The target is a bacterial XRE family transcriptional regulator.

Target sequence: MKSYEALNRAISRQTVEHARRLHVSTSLVHKWQEPSTDFTDSGAYNPLDRIETIIETALSLGVKPEDALAPIYYLAERFGQIVIPVPAIETSVTSVSAELLKTIQEFGDLASEASKALQDGKITWQEHDRINREAWELIRQVAVFLRRVEGAVKK

Starting binder sequence: NLLERLKKLAEKAKKAFDEDDNEEFIKDIFRAFKVALKIAANAISSSSGSDSSSALEELKEALKIFLEILILFRRQIDKVPKRNNQ

The two are predicted to dock like this:
């Protein structure tokens, strides 16, 4: 999904109201919902493109990824969303079988910890930390698996 | 169909989450994982035919649904009462 497509979906034909609340022209809000044409059209860079440039610039200047991505973490927290960090995609064609085996192993680890700890409906903070770590590892593995499957479906 | 069964299990897991029914929630996660495994196995066995694109599309949707269930599981763990023994 492109940045201007995401903004088009969120604005949902309510350009005038968004312009009014943002204290900008309706013409500018329309431009945000269209592709940028060149670098000389400063009115064409929408707010998402500018956030992306801030993050890319921070990374290029050696800012730690967890700090450079803070604008994403802030927005997710504001709207009750979860950010799942996914490692850089390995472009090697790993078989669906290999990702499935990793997923089975991670699920087994989580299921073992959770079943033991949750039997009486209470857990120690140490059990919580272990189960939470295993849950995030499984979530990350499923997200990696999903991205590889998405790559395999594309044309 | 397997994908429809997975969607129903996701709905049951959401209900169990809202009711704080840990036993049913764990059962629904295990059942959902088994259905996701069958969808993945179908995608693997179909990899050489014209049906491979359809099987991969089903696997894509299954992984999205399973990921949502896992996020609910993590939220349930945060809600579980803690013992003061650390």
């Amino acid at each position: 999904m492109k940045s201007y497509e995401a903004l088009n979906r969120a604005i949902s034909r309510q350009t005038v109201e968004h312009a009014r609340r943002l204290h900008v022209s309706t013409s500018l809000v329309h431009k945000w919902q269209e592709p940028s044409t060149d670098f000389t059209d400063s009115g064409a860079y929408n707010p998402l493109d500018r956030i992306e440039t801030i993050i890319e610039t921070a990374l290029s200047l050696g800012v730690k990824p967890e700090d450079a991505l803070a604008p994403i973490y802030y927005l997710a927290e504001r709207f009750g969303q979860i950010v799942i960090p996914v490692p850089a995609i390995e472009t090697s064609v790993t078989s669906v079988s290999a990702e499935l085996l990793k997923t089975i192993q991670e699920f087994g680890d989580l299921a073992s910890e959770a079943s033991k700890a949750l039997q009486d409906g209470k857990i120690t903070w140490q059990e919580h930390d272990r189960i939470n770590r295993e849950a995030w590892e499984l979530i990350r593995q499923v997200a990696v698996f999903l991205r590889r499957v998405e790559g395999a479906v594309k044309k | 169909n397997l994908l429809e069964r997975l969607k129903k299990l996701a709905e049951k897991a959401k209900k169990a989450f809202d009711e704080d029914d840990n036993e049913e929630f764990i059962k629904d996660i295990f059942r959902a994982f088994k259905v996701a495994l069958k969808i993945a196995a179908n995608a693997i066995s179909s990899s050489s035919g014209s049906d491979s694109s359809s099987a991969l599309e089903e696997l894509k949707e299954a992984l999205k649904i399973f990921l949502e269930i896992l996020i609910l599981f993590r939220r349930q763990i945060d809600k579980v009462p803690k013992r003061n023994n650390q």

Every gain, loss and tie described here is a computed estimate, as is every structure, and none has been measured.

The first mutant makes two edits to the starting binder, F30S and R74T. In binder helix 2, F30 rests against the target's F107 and A111; in helix 3, R74 hydrogen-bonds to target N132 and touches W136. The pair is predicted to be harmless, and the starting design remains the current lead. S30 finds no lasting partner and T74 keeps only W136, so neither the ring nor the hydrogen bond seems essential.

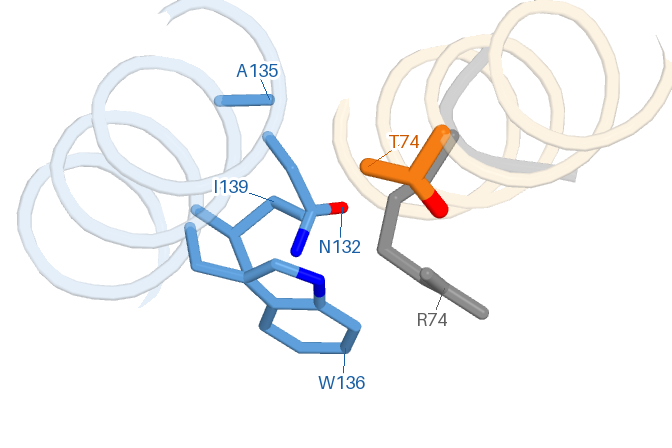
R74T is shown near N132, A135, W136 and I139, with the old side chain gray, the new one orange and target residues blue. These views use one predicted model apiece and draw its polar contacts as dashes; the text follows the consensus of the predictions, so the two can differ.

Next come I29Y, in helix 2 against target F107, and K60V, in helix 3 beside target E150. Together they are predicted to be very harmful. No reliable binding arrangement emerges. Tyrosine may crowd the interface, or valine may weaken the helix and forfeit a favorable charge, but the effects cannot be separated.

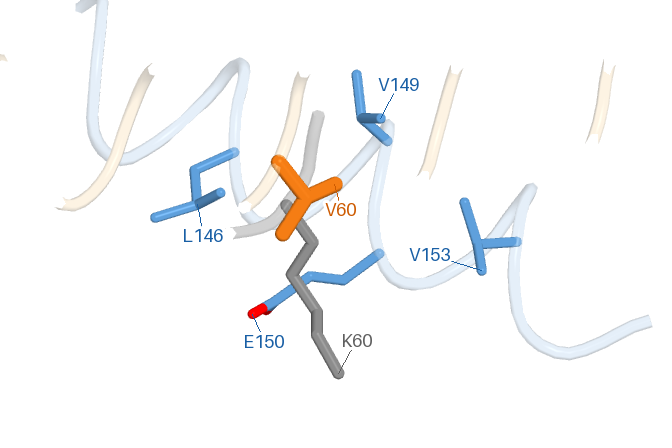
K60V is shown with target L146, V149, E150 and V153.

P81F replaces a proline late in helix 3 that shares a backbone hydrogen bond with target I123. The prediction is that this edit is harmful. The ring reaches target I123, T124, W125 and H128, but the hydrogen bond goes and the binder shifts, with its F30 leaving target F107. The rearrangement may cost more than the ring gains.

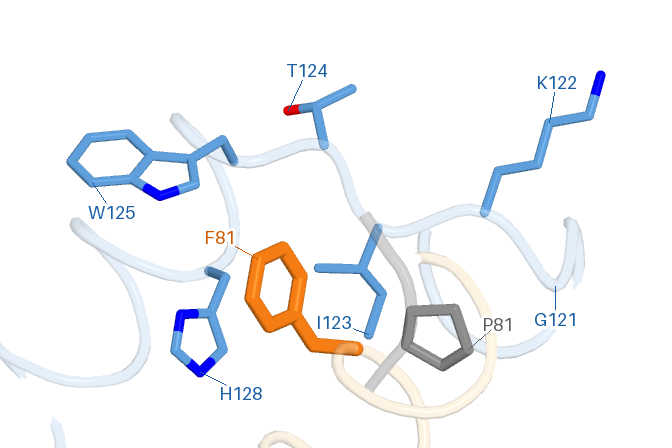
P81F is shown with target G121, K122, I123, T124, W125 and H128.

Nearby, R83K edits an arginine that forms salt bridges with target D120 and E127 and hydrogen-bonds to the backbone of K122 and I123. This is predicted to be harmless. Lysine retains the D120 bridge and the I123 bond, suggesting that a simpler positive side chain suffices.

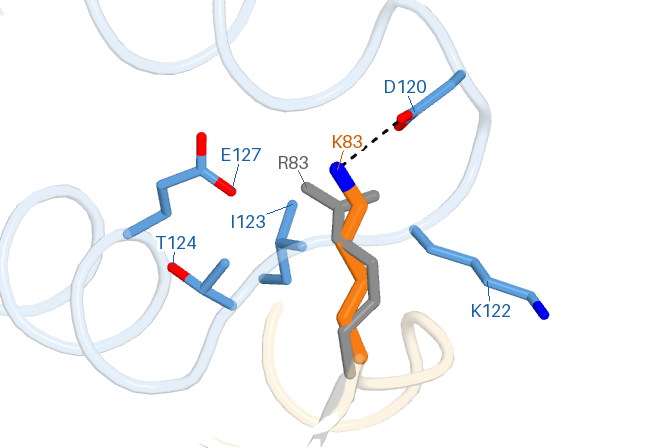
R83K is shown with target D120, K122, I123, T124 and E127.

I44F enlarges a helix 2 residue lying against target V96 and S97. It comes out as harmful in the prediction. F44 adds target L100, while binder L59 loses target F145. A rigid ring may disturb the fit of the neighboring helix.

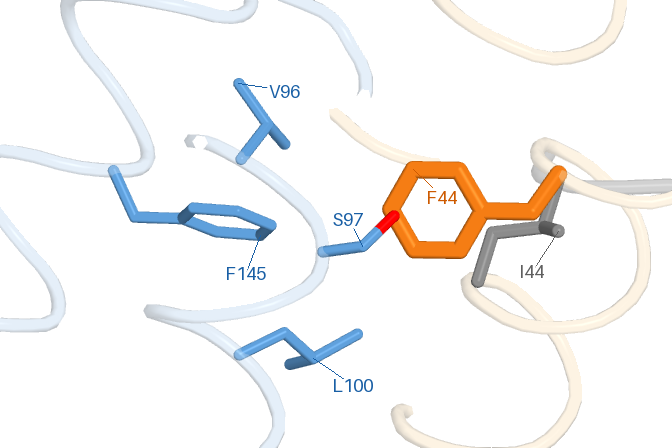
I44F is shown with target V96, S97, L100 and F145.

The next mutant combines L56I and L63Q in helix 3, where L56 touches target A152 and L63 sits among F145, L146 and V149. A severely harmful effect is predicted. The complex cannot be modelled with confidence. Placing a polar amide in a hydrophobic patch is a plausible cause, although L56I may contribute.

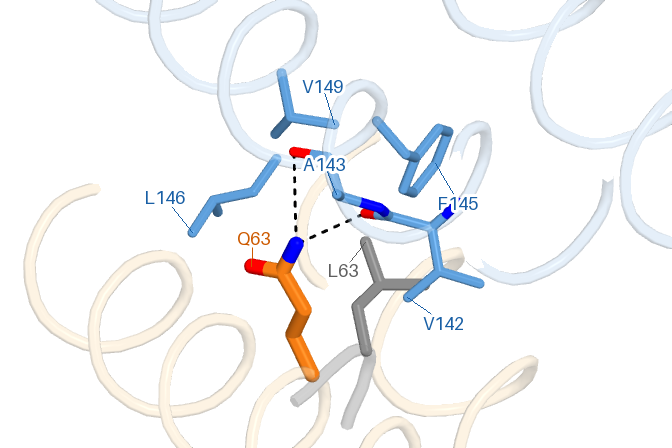
L63Q is shown with target V142, A143, F145, L146 and V149.

I77T alters a helix 3 residue that spans target L118 and I131. This single edit is predicted to be very harmful. Threonine keeps I131 but loses L118. Both side chains are beta-branched, so the likely problem is lost hydrophobic reach, along with a hydroxyl in nonpolar surroundings.

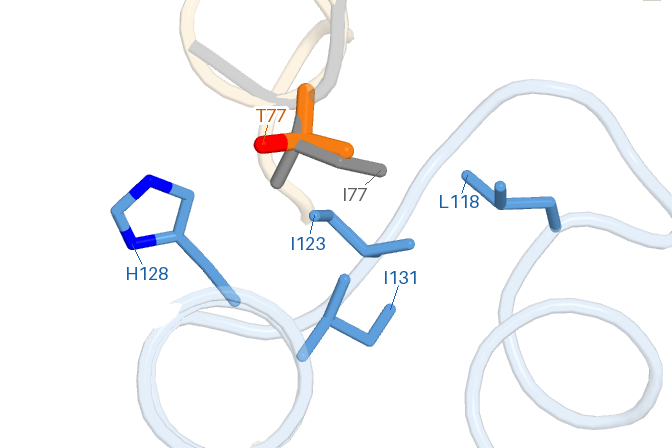
I77T is shown with target L118, I123, H128 and I131.

R74A removes the arginine that meets target N132 and W136, while K82E reverses the charge of a lysine lying along target I123, W125 and H128. The combination is predicted to be strongly harmful. A74 retains W136, and E82 only grazes I123 and W125. Since the first mutant tolerates losing R74, suspicion falls on K82E, perhaps through repulsion from the target's acidic residues nearby.

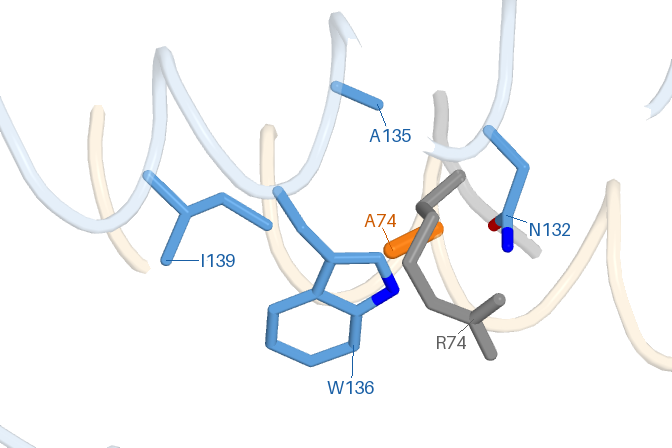
R74A is shown with target N132, A135, W136 and I139.

F33H changes a helix 2 ring that contacts target T103, I104 and F107. The edit is predicted to be helpful, and this mutant becomes the current lead. H33 touches I104, F107 and G108, and binder A36, I44 and L56 gain target I104, L101 and V93, respectively. The smaller ring may let the helices settle more favorably.

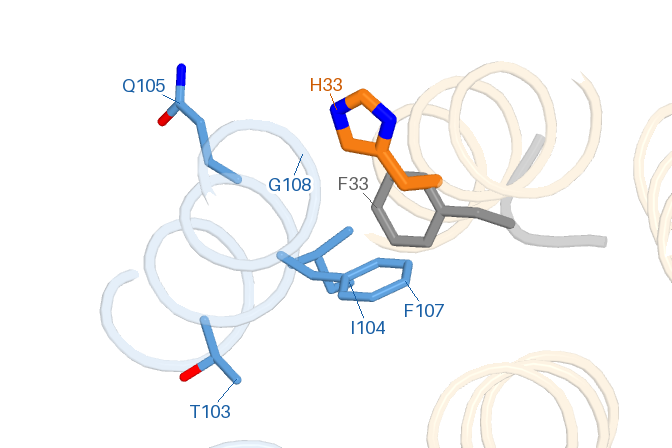
F33H is shown with target T103, I104, Q105, F107 and G108.

With H33 carried forward, I44M edits a residue that now touches target S97 and L101. The prediction rates it harmless, and the current lead stands. Methionine keeps both partners and adds A98. Its flexibility may let it fit where phenylalanine is costly.

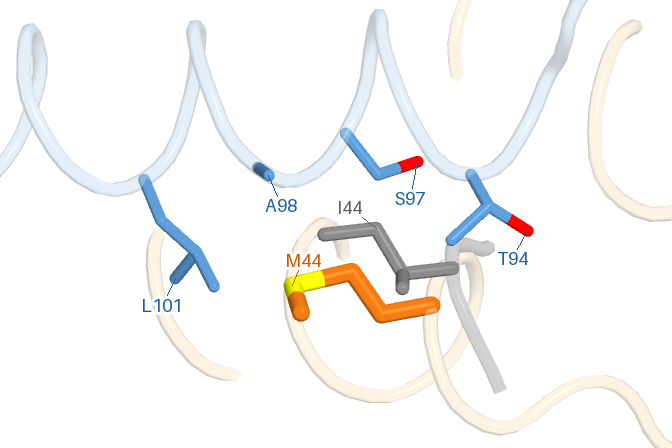
I44M is shown with target T94, S97, A98 and L101.

F30Y and L70F follow. Binder F30 now lies against target G108, and L70, in helix 3, against F107, L138, I139 and V142. This mutant is predicted to be harmful. Y30 keeps G108, whereas F70 trades V142 for A135, and binder I69 and I71 lose target F107 and I139. Crowding at position 70 seems likely, though the tyrosine cannot be excluded.

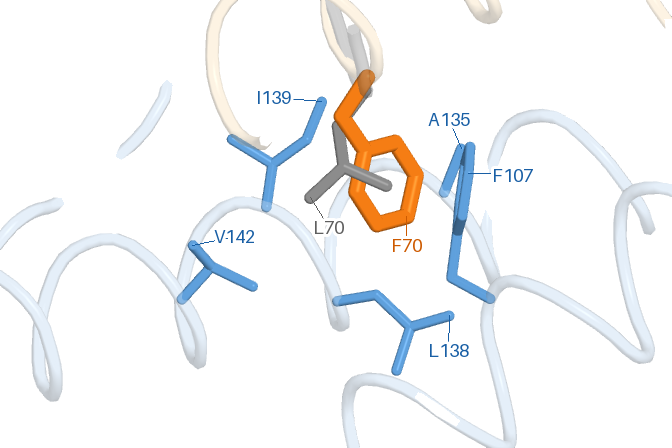
L70F is shown with target F107, A135, L138, I139 and V142.

R74A and P81F now appear together. In the current lead, R74 bonds to target N132 and touches A135, W136 and I139, while P81 has its backbone bond to I123. Their joint effect is predicted to be harmless, and neither is adopted. A74 keeps only W136; F81 covers target I123, T124, W125 and H128. Gains and losses may cancel, and the result strengthens the earlier suspicion of K82E.

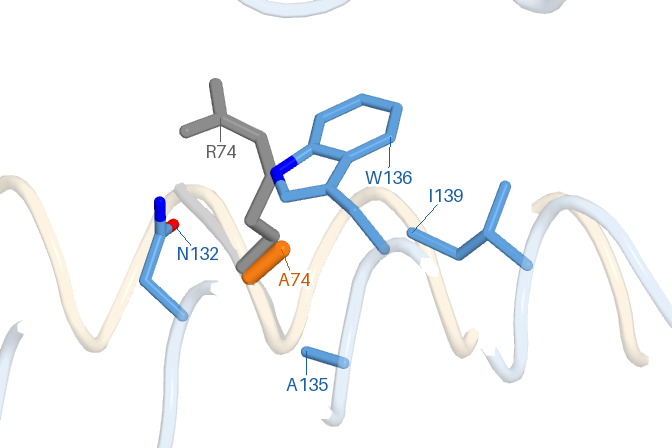
R74A is shown beside target N132, A135, W136 and I139.

Another helix 3 mutant pairs F66L, at target I104, F107 and V142, with V80L, at target L118, K122 and I123. Little changes: the edits are predicted to be harmless. L66 gives up V142 and L80 gives up K122, while binder I26 gains target A111 and A114. Both positions stay hydrophobic, which may be enough.

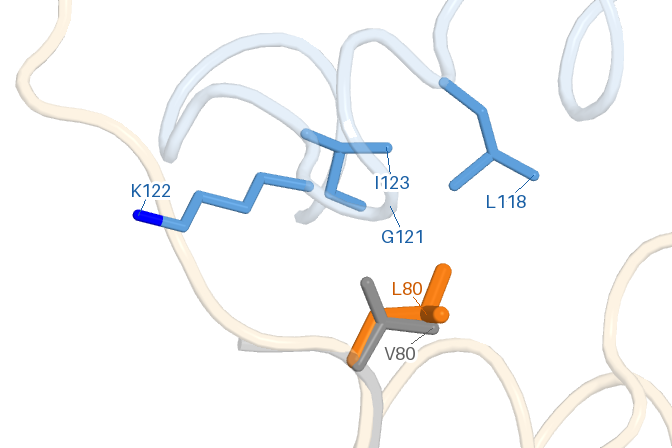
V80L is shown with target L118, G121, K122 and I123.

V80T introduces a hydroxyl into the valine beside target L118, K122 and I123. This is also predicted to be harmless. Threonine resembles valine in shape and preserves its partners, so position 80 appears more forgiving than position 77.

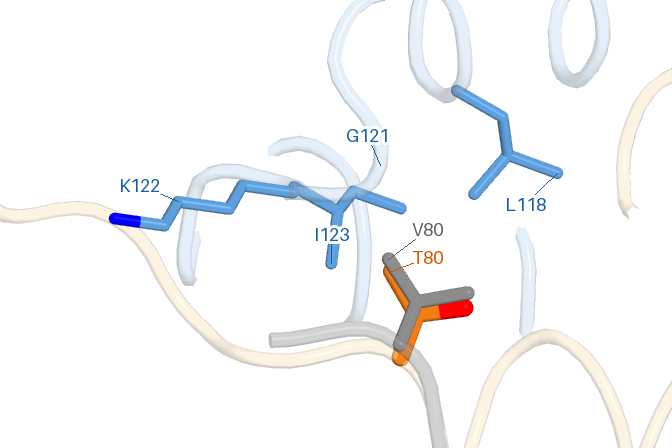
V80T is shown with target L118, G121, K122 and I123.

In helix 2, L37M replaces a leucine touching target L101, I104 and Q105. A harmless swap is predicted. Methionine loses L101 but holds I104 and Q105, apparently supplying enough nonpolar surface.

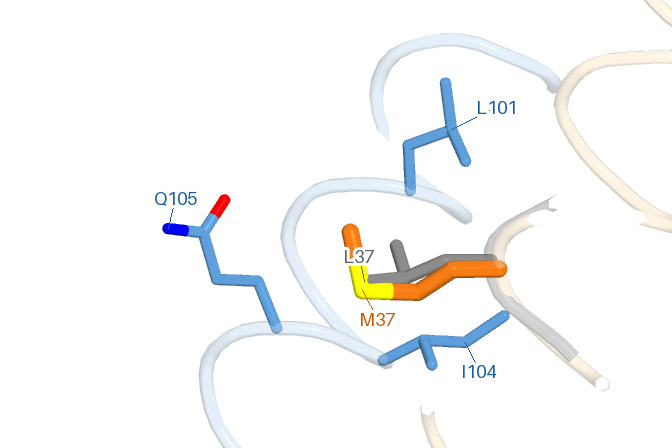
L37M is shown with target L101, I104 and Q105.

L59H edits a helix 3 leucine that contacts target L100 and V149. The histidine is predicted to be harmful. It keeps L100, reaches V96 and hydrogen-bonds to S97, but leaves V149. The new bond probably does not repay the cost of putting a polar ring in a hydrophobic site.

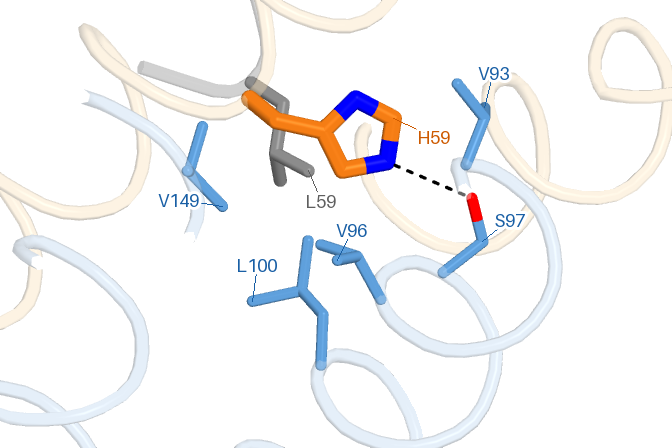
L59H is shown with target V93, V96, S97, L100 and V149.

K64W substitutes tryptophan for a helix 3 lysine resting on target L146. According to the prediction it is harmless, so the current lead still carries only F33H. W64 keeps L146 and hydrogen-bonds to E150. The position seems to have room for bulk without rewarding it.

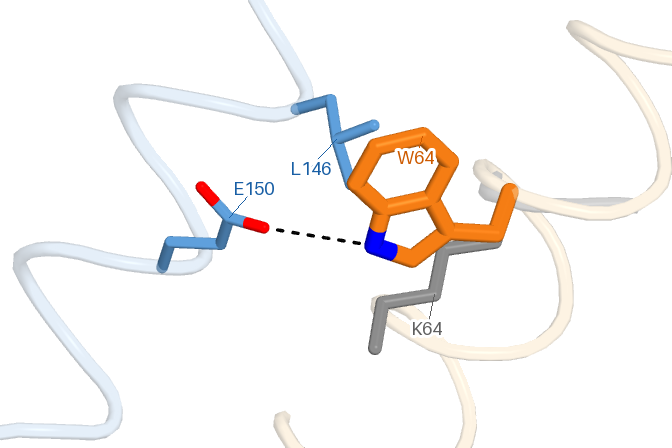
K64W is shown with target L146 and E150.

K60R and P81F change the lysine beside target E150 and the proline whose backbone bonds to target I123. This pair is predicted to be helpful and gives a new current lead. R60 touches target V149 as well as E150, F81 lies against I123, W125 and H128, and binder H33 gains a hydrogen bond to the backbone of target I104. Arginine may offer extra reach while preserving the positive charge. Neither edit can take sole credit, because K60R is never tested alone and P81F by itself is predicted to be harmful in the starting design.

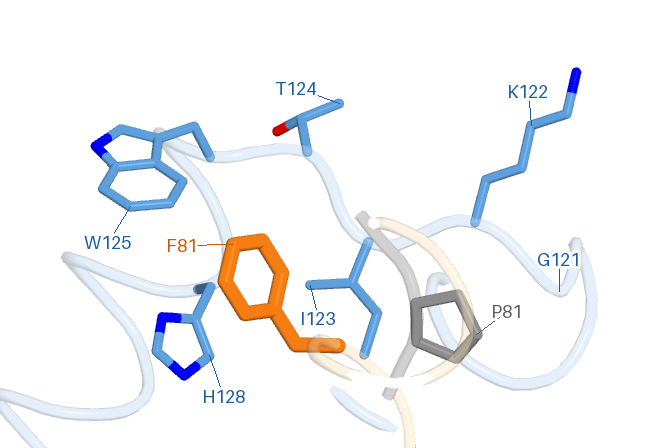
P81F is shown beside target G121, K122, I123, T124, W125 and H128.

The best design overall carries F33H, K60R and P81F. It is predicted to be a large improvement on the start, and its interface is modelled with confidence.

Final binder sequence: NLLERLKKLAEKAKKAFDEDDNEEFIKDIFRAHKVALKIAANAISSSSGSDSSSALEELREALKIFLEILILFRRQIDKVFKRNNQ

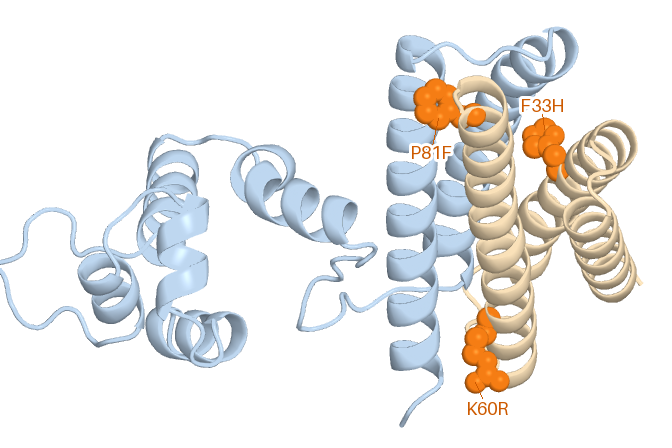
The final complex is shown with the target pale blue, the binder pale orange and the side chains that differ from the start as orange spheres.

For this target, the predictions favor two binder helices laid along a largely hydrophobic surface. In helix 3, they favor leucine at 59 near target V149 and isoleucine at 77 against target L118 and I131. Paired edits also argue, less directly, for leucine at 63 against target F145, L146 and V149, and at 70 against F107, L138, I139 and V142. In helix 2, histidine is preferred to phenylalanine at 33, beside target I104 and G108, and isoleucine or methionine suits 44. Arginine at 60, near target E150, is favored together with phenylalanine at 81, near W125, though the ring's value depends on context.

Binder positions 37, 64, 66, 74, 80 and 83 appear to tolerate some variation. The predictions disfavor the polar replacements at 59 and 77 and phenylalanine at 44. They also warn against the pairs I29Y with K60V, L56I with L63Q, F30Y with L70F, and R74A with K82E, in which the charge reversal is the likelier cause of harm.